The target is Gp18.

Target sequence: MERLIQWLDDQIMYIKEAIEKGSDKRHFITIWEYDHKNLLLVKEYITDYEKLTKDYEKLVKDYEKLTKDNHDVASQNRLLKLEKLELEGRHIYDDMRMKYRANRRKWGARHV

Starting minibinder sequence: MSNKEKKKKLVKRFKKAVEKVEKLVEKSGDPEFKKELGDRFLRRIYQLEEIIEEIDDDEEVIFIAQPFVNYFFNKIFLGSIILKEEKKKK

Backbone model:
Amino acid sequence: MERLIQWLDDQIMYIKEAIEKGSDKRHFITIWEYDHKNLLLVKEYITDYEKLTKDYEKLVKDYEKLTKDNHDVASQNRLLKLEKLELEGRHIYDDMRMKYRANRRKWGARHV
Amino acid sequence: MSNKEKKKKLVKRFKKAVEKVEKLVEKSGDPEFKKELGDRFLRRIYQLEEIIEEIDDDEEVIFIAQPFVNYFFNKIFLGSIILKEEKKKK
Repeated sequence: MERLIQWLDDQIMYIKEAIEKGSDKRHFITIWEYDHKNLLLVKEYITDYEKLTKDYEKLVKDYEKLTKDNHDVASQNRLLKLEKLELEGRHIYDDMRMKYRANRRKWGARHV
Repeated sequence: MSNKEKKKKLVKRFKKAVEKVEKLVEKSGDPEFKKELGDRFLRRIYQLEEIIEEIDDDEEVIFIAQPFVNYFFNKIFLGSIILKEEKKKK
């Protein structure tokens, strides 16, 4: 791409110099003006394409990063849910243990 | 149409442009016409073909080559008009 744009610039420079120097034959001035106009339009087209391609590549990279970040957040959320369930389980176990110990003292005192 | 078929058609268009330029130059006896609408024009087409062949992405080649093809054939048409006007004046 860089070589193509440099080549275009070289052609456009030649054409500008030819127009400035002029010619006794009017139709060659018309040809050079046609070349100048059209090669500038082609250069603009190619430059716009190159910029669009670079913008697209950046957008794709930004999308990939966002997708990975979203996946990481989802994974972290799942780990937090598992940790919460673990903590809730400990609470339930401790509560049952305390009830068991309380009931055992009442039962044992009754049957002696 | 596949990108390979589109690229093949573009190559044919470049070859067709070269053929038309060569025929146009054969009809003219004017050395300046031969220089500007022949030799320089053909060199421009060949140099472009070489540069475009270095591009690996077929889709990129198709997008880039199209405005050059348009430019070639419009310029060939302009050259044919100039040649006809020269013959009428003689």

All the structures and effects described here are computed predictions, not measurements.

What happens when K75, on the binder's third helix, becomes methionine? K75M is predicted to bind more tightly. The lysine forms a salt bridge with target D35. Methionine gives up the charge but stays against D35 and also reaches target Y34, which suggests that a flexible nonpolar chain suits the spot beside this ring. Elsewhere, binder F41 comes against D35, while binder E36 and R40 let go of target Y14. K75M enters the working design.

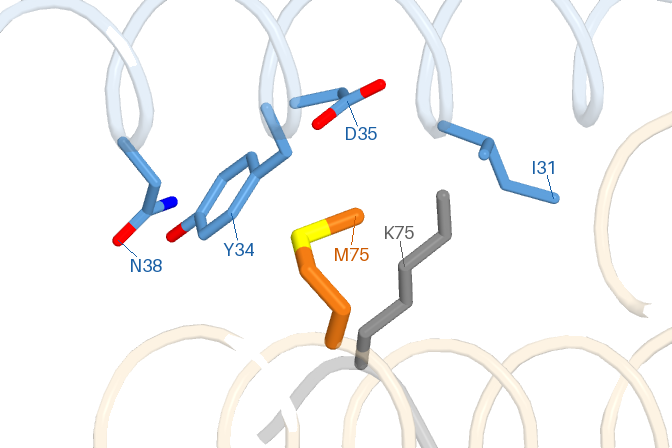
K75M is shown with the old side chain in gray, the new one in orange, and target I31, Y34, D35 and N38 in blue. These views use one predicted model apiece and draw its polar contacts as dashes; only those that persist from model to model count as bonds in the text.

Does shortening an acid on the second helix, with E54D, make a difference? Predicted affinity stays about the same. Glutamate and aspartate both form a salt bridge with target R3, so the pairing seems to accept either length. The working design keeps E54.

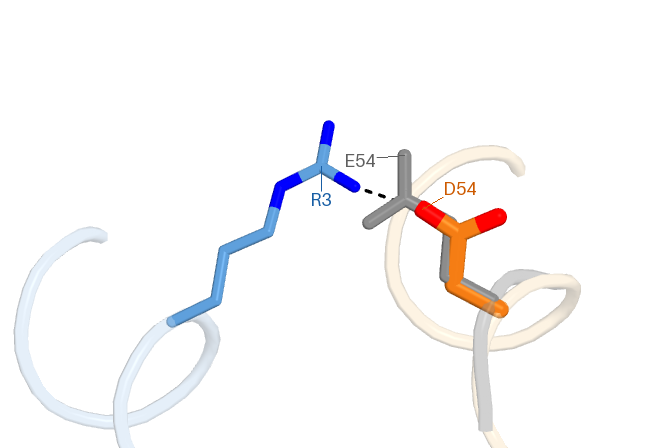
E54D is shown beside target R3.

What about E86M, near the end of the third helix? This mutation ranks level with the working design and is not kept. Glutamate rests against target H27 and forms a hydrogen bond with it, whereas methionine only rests there. The bond may be worth little, or nonpolar contact may make up for it.

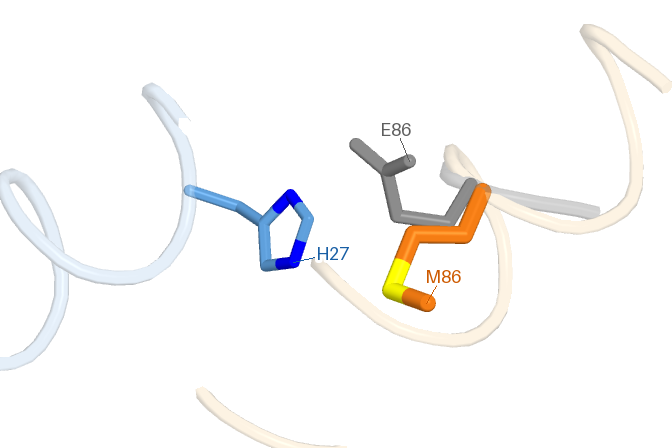
E86M appears next to target H27.

How does the binder respond to F68V, in the middle of the third helix? It is predicted to bind far more weakly. The phenylalanine ring lies among target L4, W7, L8, V42 and I46, a broad hydrophobic patch. Valine only grazes V42, and the neighbouring binder P67 loses its own contact with that residue. Both side chains are nonpolar, so the likely problem is that valine is too small to fill the space. F68 stays.

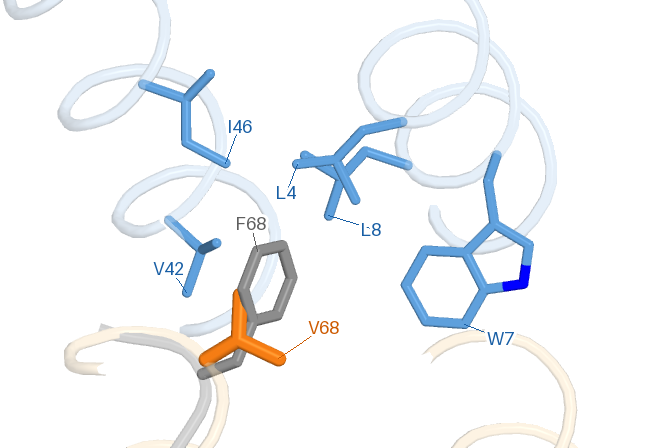
F68V is shown among target L4, W7, L8, V42 and I46.

What if a glycine on the third helix acquires a long, charged side chain through G79R? Predicted affinity increases. Glycine has no lasting contact with the target, while arginine lies along target I31 and forms a salt bridge with target D35. Its carbon stem and charged tip appear well matched to a nonpolar residue near an acid, and replacing glycine may also steady the helix.

The surrounding contacts shift too. Binder L37 gains target F28 and W32, and binder E36 recovers its hydrogen bond to target Y14 while ceasing to pack against W32. Binder F41 and E60 lose touch with target D35 and M1, respectively. The working design is now K75M/G79R.

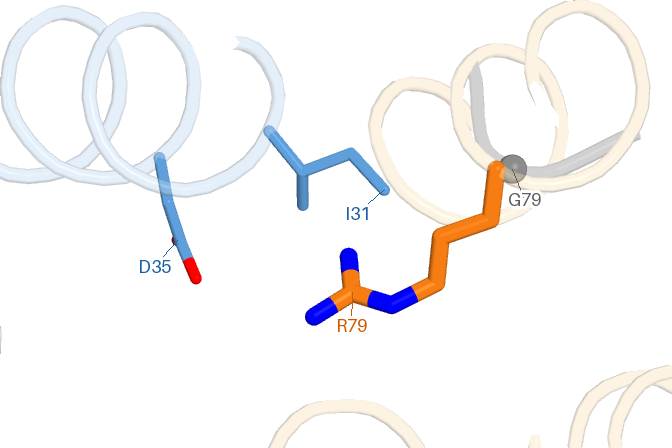
G79R is shown with target I31 and D35.

What does E59P do, early in the third helix? The design ranks far worse, and E59 is retained. Neither residue touches the target consistently, so direct contacts do not explain the result. Proline restricts the backbone and lacks the amide hydrogen used in helical bonding, so it may disturb how the helices sit. That would fit the losses farther away, where binder L37 stops packing against target W32, and binder R44 and Q47 against target W7.

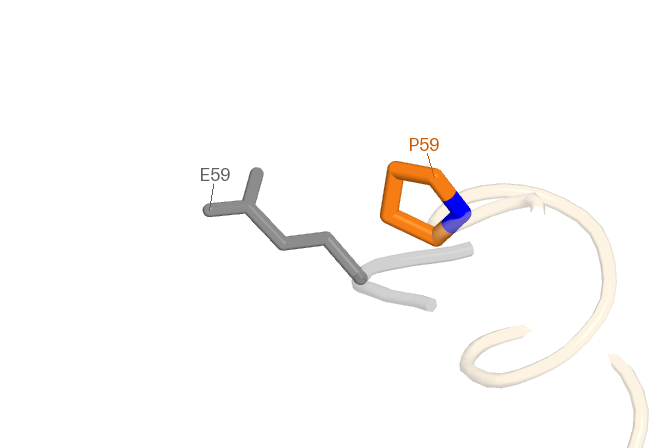
E59P is shown with no target residue near enough to draw.

And the next position along, with E60M? Predicted binding is essentially unchanged. Glutamate touches target Y49, and methionine keeps that contact while adding target M1. Reaching the very end of the target chain, which may be mobile, apparently brings little, so E60 remains.

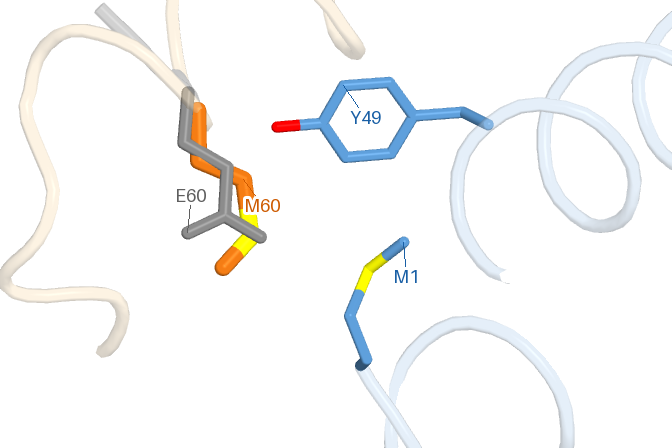
E60M appears with target M1 and Y49.

How does Q47D fare, putting an acid in place of an amide on the second helix? It ranks about the same. Like glutamine, aspartate sits against target W7 and forms a hydrogen bond with it, as each has an oxygen able to accept a bond from the indole NH. Binder R44 also picks up target I15, with no evident benefit. The working design keeps Q47.

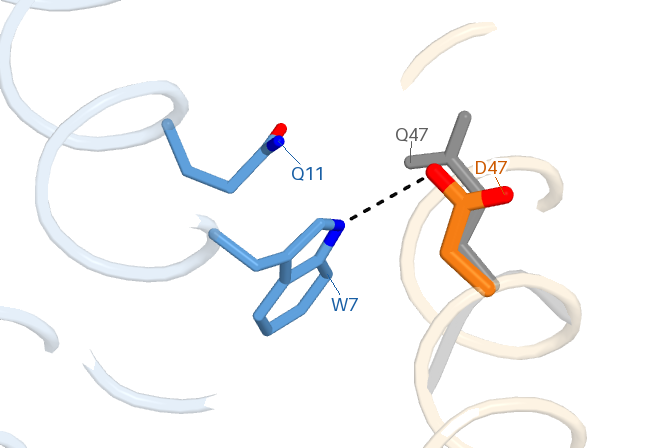
Q47D is shown near target W7 and Q11.

What follows from I64T, on the third helix? Predicted affinity decreases sharply. Threonine touches the same target residues as isoleucine, M1, I46 and Y49, so the partners alone do not account for the drop. A smaller side chain bearing a hydroxyl probably suits this largely nonpolar site poorly. Binder F33, L37 and Y71 also lose contact with target F28, W32 and V42, respectively. I64 stays in place.

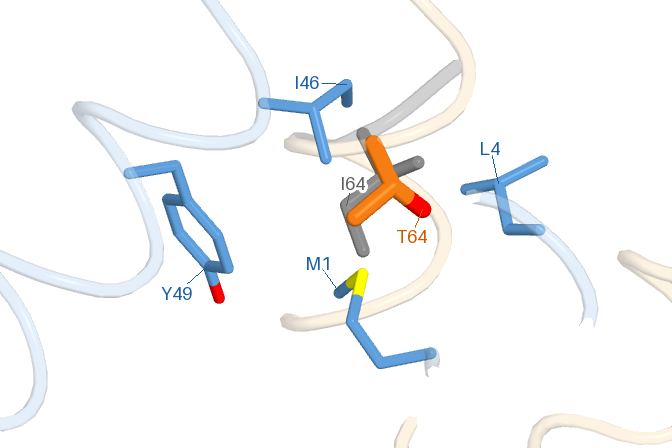
I64T is shown among target M1, L4, I46 and Y49.

Back at binder position 47, what does Q47L bring? This variant is predicted to bind much more weakly and is set aside. Leucine still lies against target W7 but cannot form the hydrogen bond. Since aspartate keeps both the bond and the ranking, an acceptor seems to matter here. Along the same helix, binder E32 and L37 stop packing against target K25 and F28, and binder E36 moves its hydrogen bond from target Y14 to W32, so a wider shift may contribute.

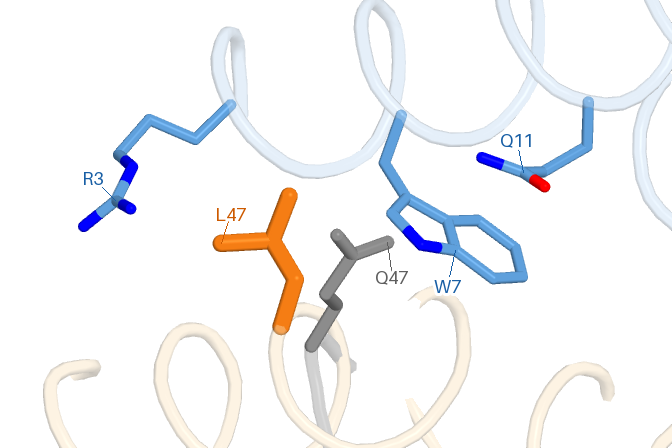
Q47L appears beside target R3, W7 and Q11.

What comes of exchanging a ring for a small amide with F63N, on the third helix? The ranking hardly moves. Phenylalanine lies against target Y45 and Y49. Asparagine loses the packing with Y45 but keeps Y49 and the backbone hydrogen bond to Y45, suggesting that the ring is dispensable. The mutation is not carried forward.

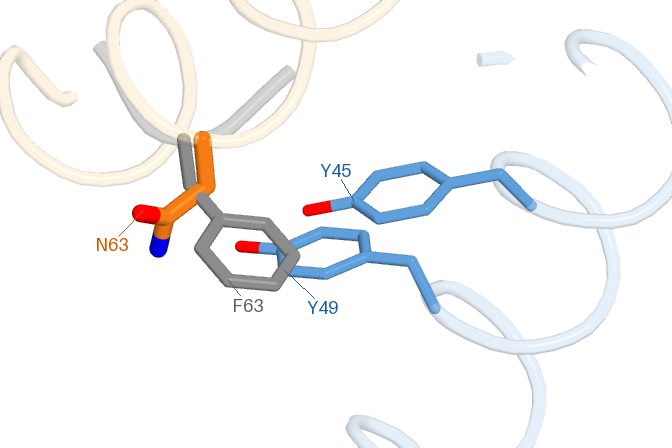
F63N is shown with target Y45 and Y49.

Does adding a hydroxyl through F33Y, on the second helix, change anything? Predicted affinity holds steady. Either ring rests against target F28, and the hydroxyl finds no new partner. Binder F68 loses target W7 and binder M75 loses target N38, without a clear net cost. The working design retains F33.

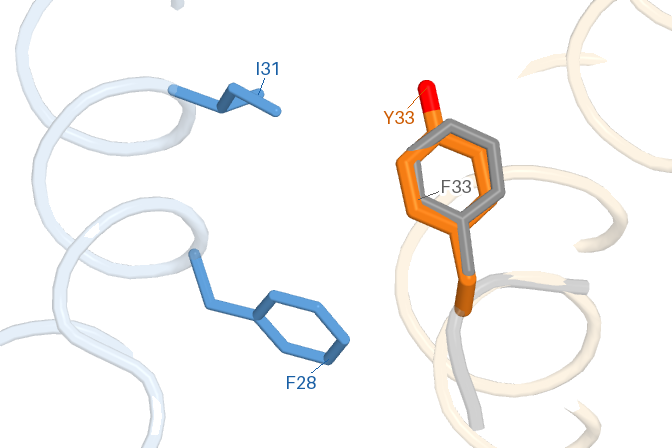
F33Y appears near target F28 and I31.

What about the same exchange at binder position 63, F63Y? It too ranks alongside the working design. Tyrosine reproduces the packing against target Y45 and Y49 and the backbone hydrogen bond to Y45. Taken with the asparagine step, this points to a tolerant position, perhaps because a backbone bond asks little of the side chain. F63 remains.

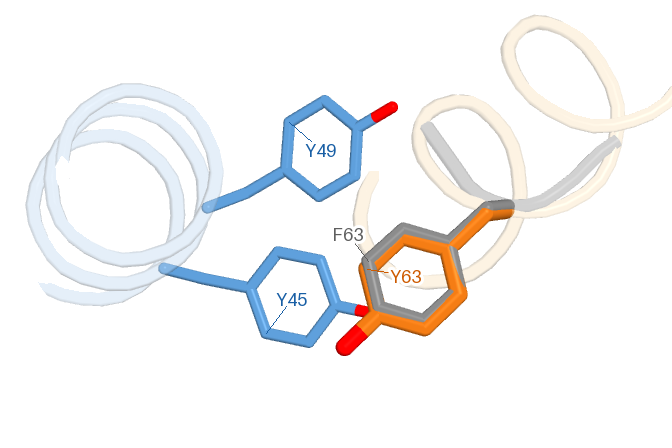
F63Y is shown beside target Y45 and Y49.

How does trimming a carbon with I51V, on the second helix, turn out? The variant is predicted to bind about as tightly. Valine still reaches all of isoleucine's target partners, R3, L4 and W7, so the smaller branched chain seems sufficient. Meanwhile, binder R44 gains target I15 and binder E36 drops its hydrogen bond to target Y14. This step leaves the working design as it is.

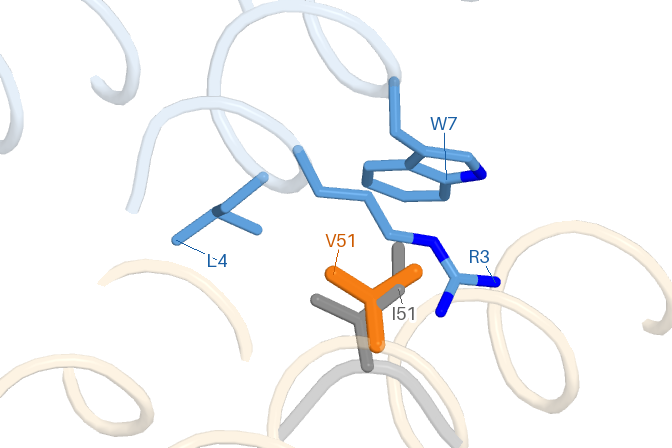
I51V appears with target R3, L4 and W7.

What happens when R44Y places an aromatic ring in the middle of the second helix? Predicted affinity decreases. Arginine lies against target W7 and Q11, forms a hydrogen bond with Q11, and makes a salt bridge with target D35. Tyrosine keeps the packing and adds target I15, but makes neither polar interaction.

On the third helix, binder Y71 loses its hold on D35 and binder P67 leaves target V42, while Y71 gains target L41 and binder N74 gains target Y34. The added packing apparently cannot repay the lost polar network, and R44 is kept.

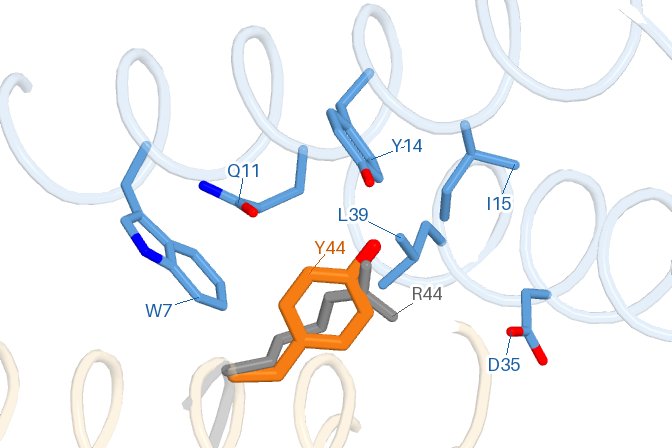
R44Y is shown among target W7, Q11, Y14, I15, D35 and L39.

What does a long, charged residue do at binder position 64, in I64K? It ranks worse, and the isoleucine stays. Lysine keeps target M1 and reaches target L4 but leaves I46 and Y49. Nearby, binder E60 and P67 lose target Y49 and V42, and the backbone hydrogen bond between binder F63 and target Y45 disappears. Threonine and lysine differ greatly in shape, so their shared polarity is a plausible reason that both fall behind.

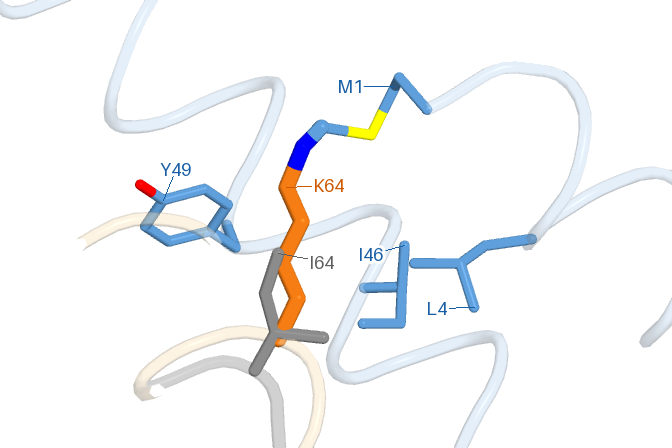
I64K appears with target M1, L4, I46 and Y49.

How does E86Y fare near the binder's C terminus? There is no real change in predicted affinity. In the current working design glutamate simply rests against target H27, and tyrosine does likewise, while binder F68 loses touch with target W7. An acid, a methionine and an aromatic ring have now given similar results, so this position seems undemanding. E86 is retained.

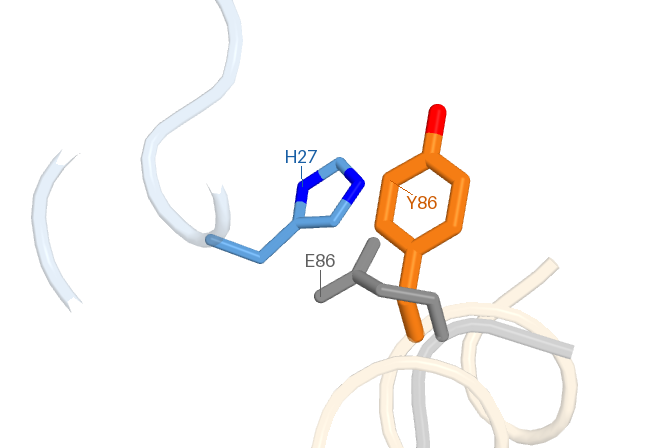
E86Y is shown next to target H27.

What is the effect of L37Y, on the second helix? The binder is predicted to bind far more weakly. Leucine fits against target F28, I31 and W32, whereas tyrosine holds only I31. The longer, rigid ring with its polar tip probably fits this hydrophobic cluster poorly.

The disturbance appears to spread, as binder F33, R44 and F68 lose packing against target F28, Q11 and W7, respectively. New hydrogen bonds from binder E36 and E86 to target W32 and H27, and a contact between R44 and target I15, do not compensate. L37 stays.

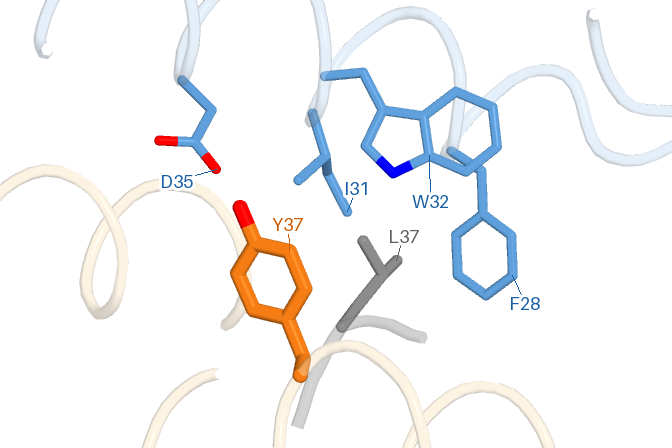
L37Y is shown among target F28, I31, W32 and D35.

How does E54D behave now that the working design includes G79R? Once again it ranks about the same and is not adopted. Both acids make the salt bridge with target R3, supporting the view that this small difference in reach matters little.

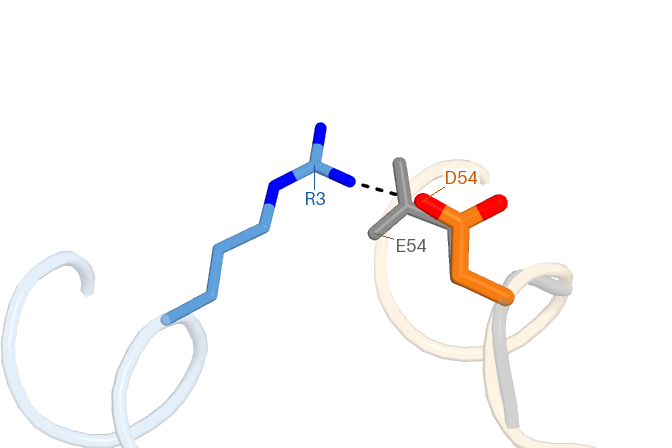
E54D appears with target R3.

The best design overall is therefore K75M/G79R, which ranks far better than the starting binder and has a confidently predicted interface.

Final sequence: MSNKEKKKKLVKRFKKAVEKVEKLVEKSGDPEFKKELGDRFLRRIYQLEEIIEEIDDDEEVIFIAQPFVNYFFNMIFLRSIILKEEKKKK

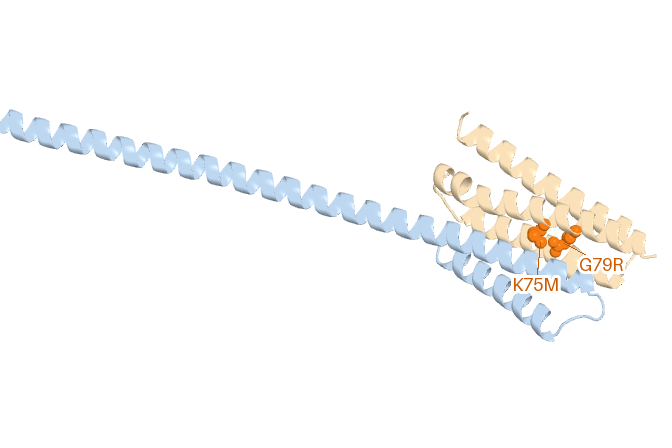
The whole final complex is shown with the target in pale blue, the binder in pale orange, and the side chains changed by K75M/G79R as orange spheres.

So what does Gp18 want from a binder? The predictions favor well-fitted hydrophobic side chains at three binder positions: a large ring at 68 for the patch around target L4, L8, V42 and I46, isoleucine at 64 against target M1, I46 and Y49, and leucine at 37 against target F28, I31 and W32. Around target D35 they favor arginines at binder positions 44 and 79, with methionine at 75 lying against target Y34. Binder position 47 appears to need a hydrogen bond acceptor for target W7.

Binder positions 33, 51, 54, 60, 63 and 86 accept the substitutions tried without a predicted gain. The changes the predictions argue against are a small side chain at 68, a polar one at 64, tyrosine at 37 or 44, a purely nonpolar residue at 47, and proline at 59, even though that position makes no lasting contact with the target.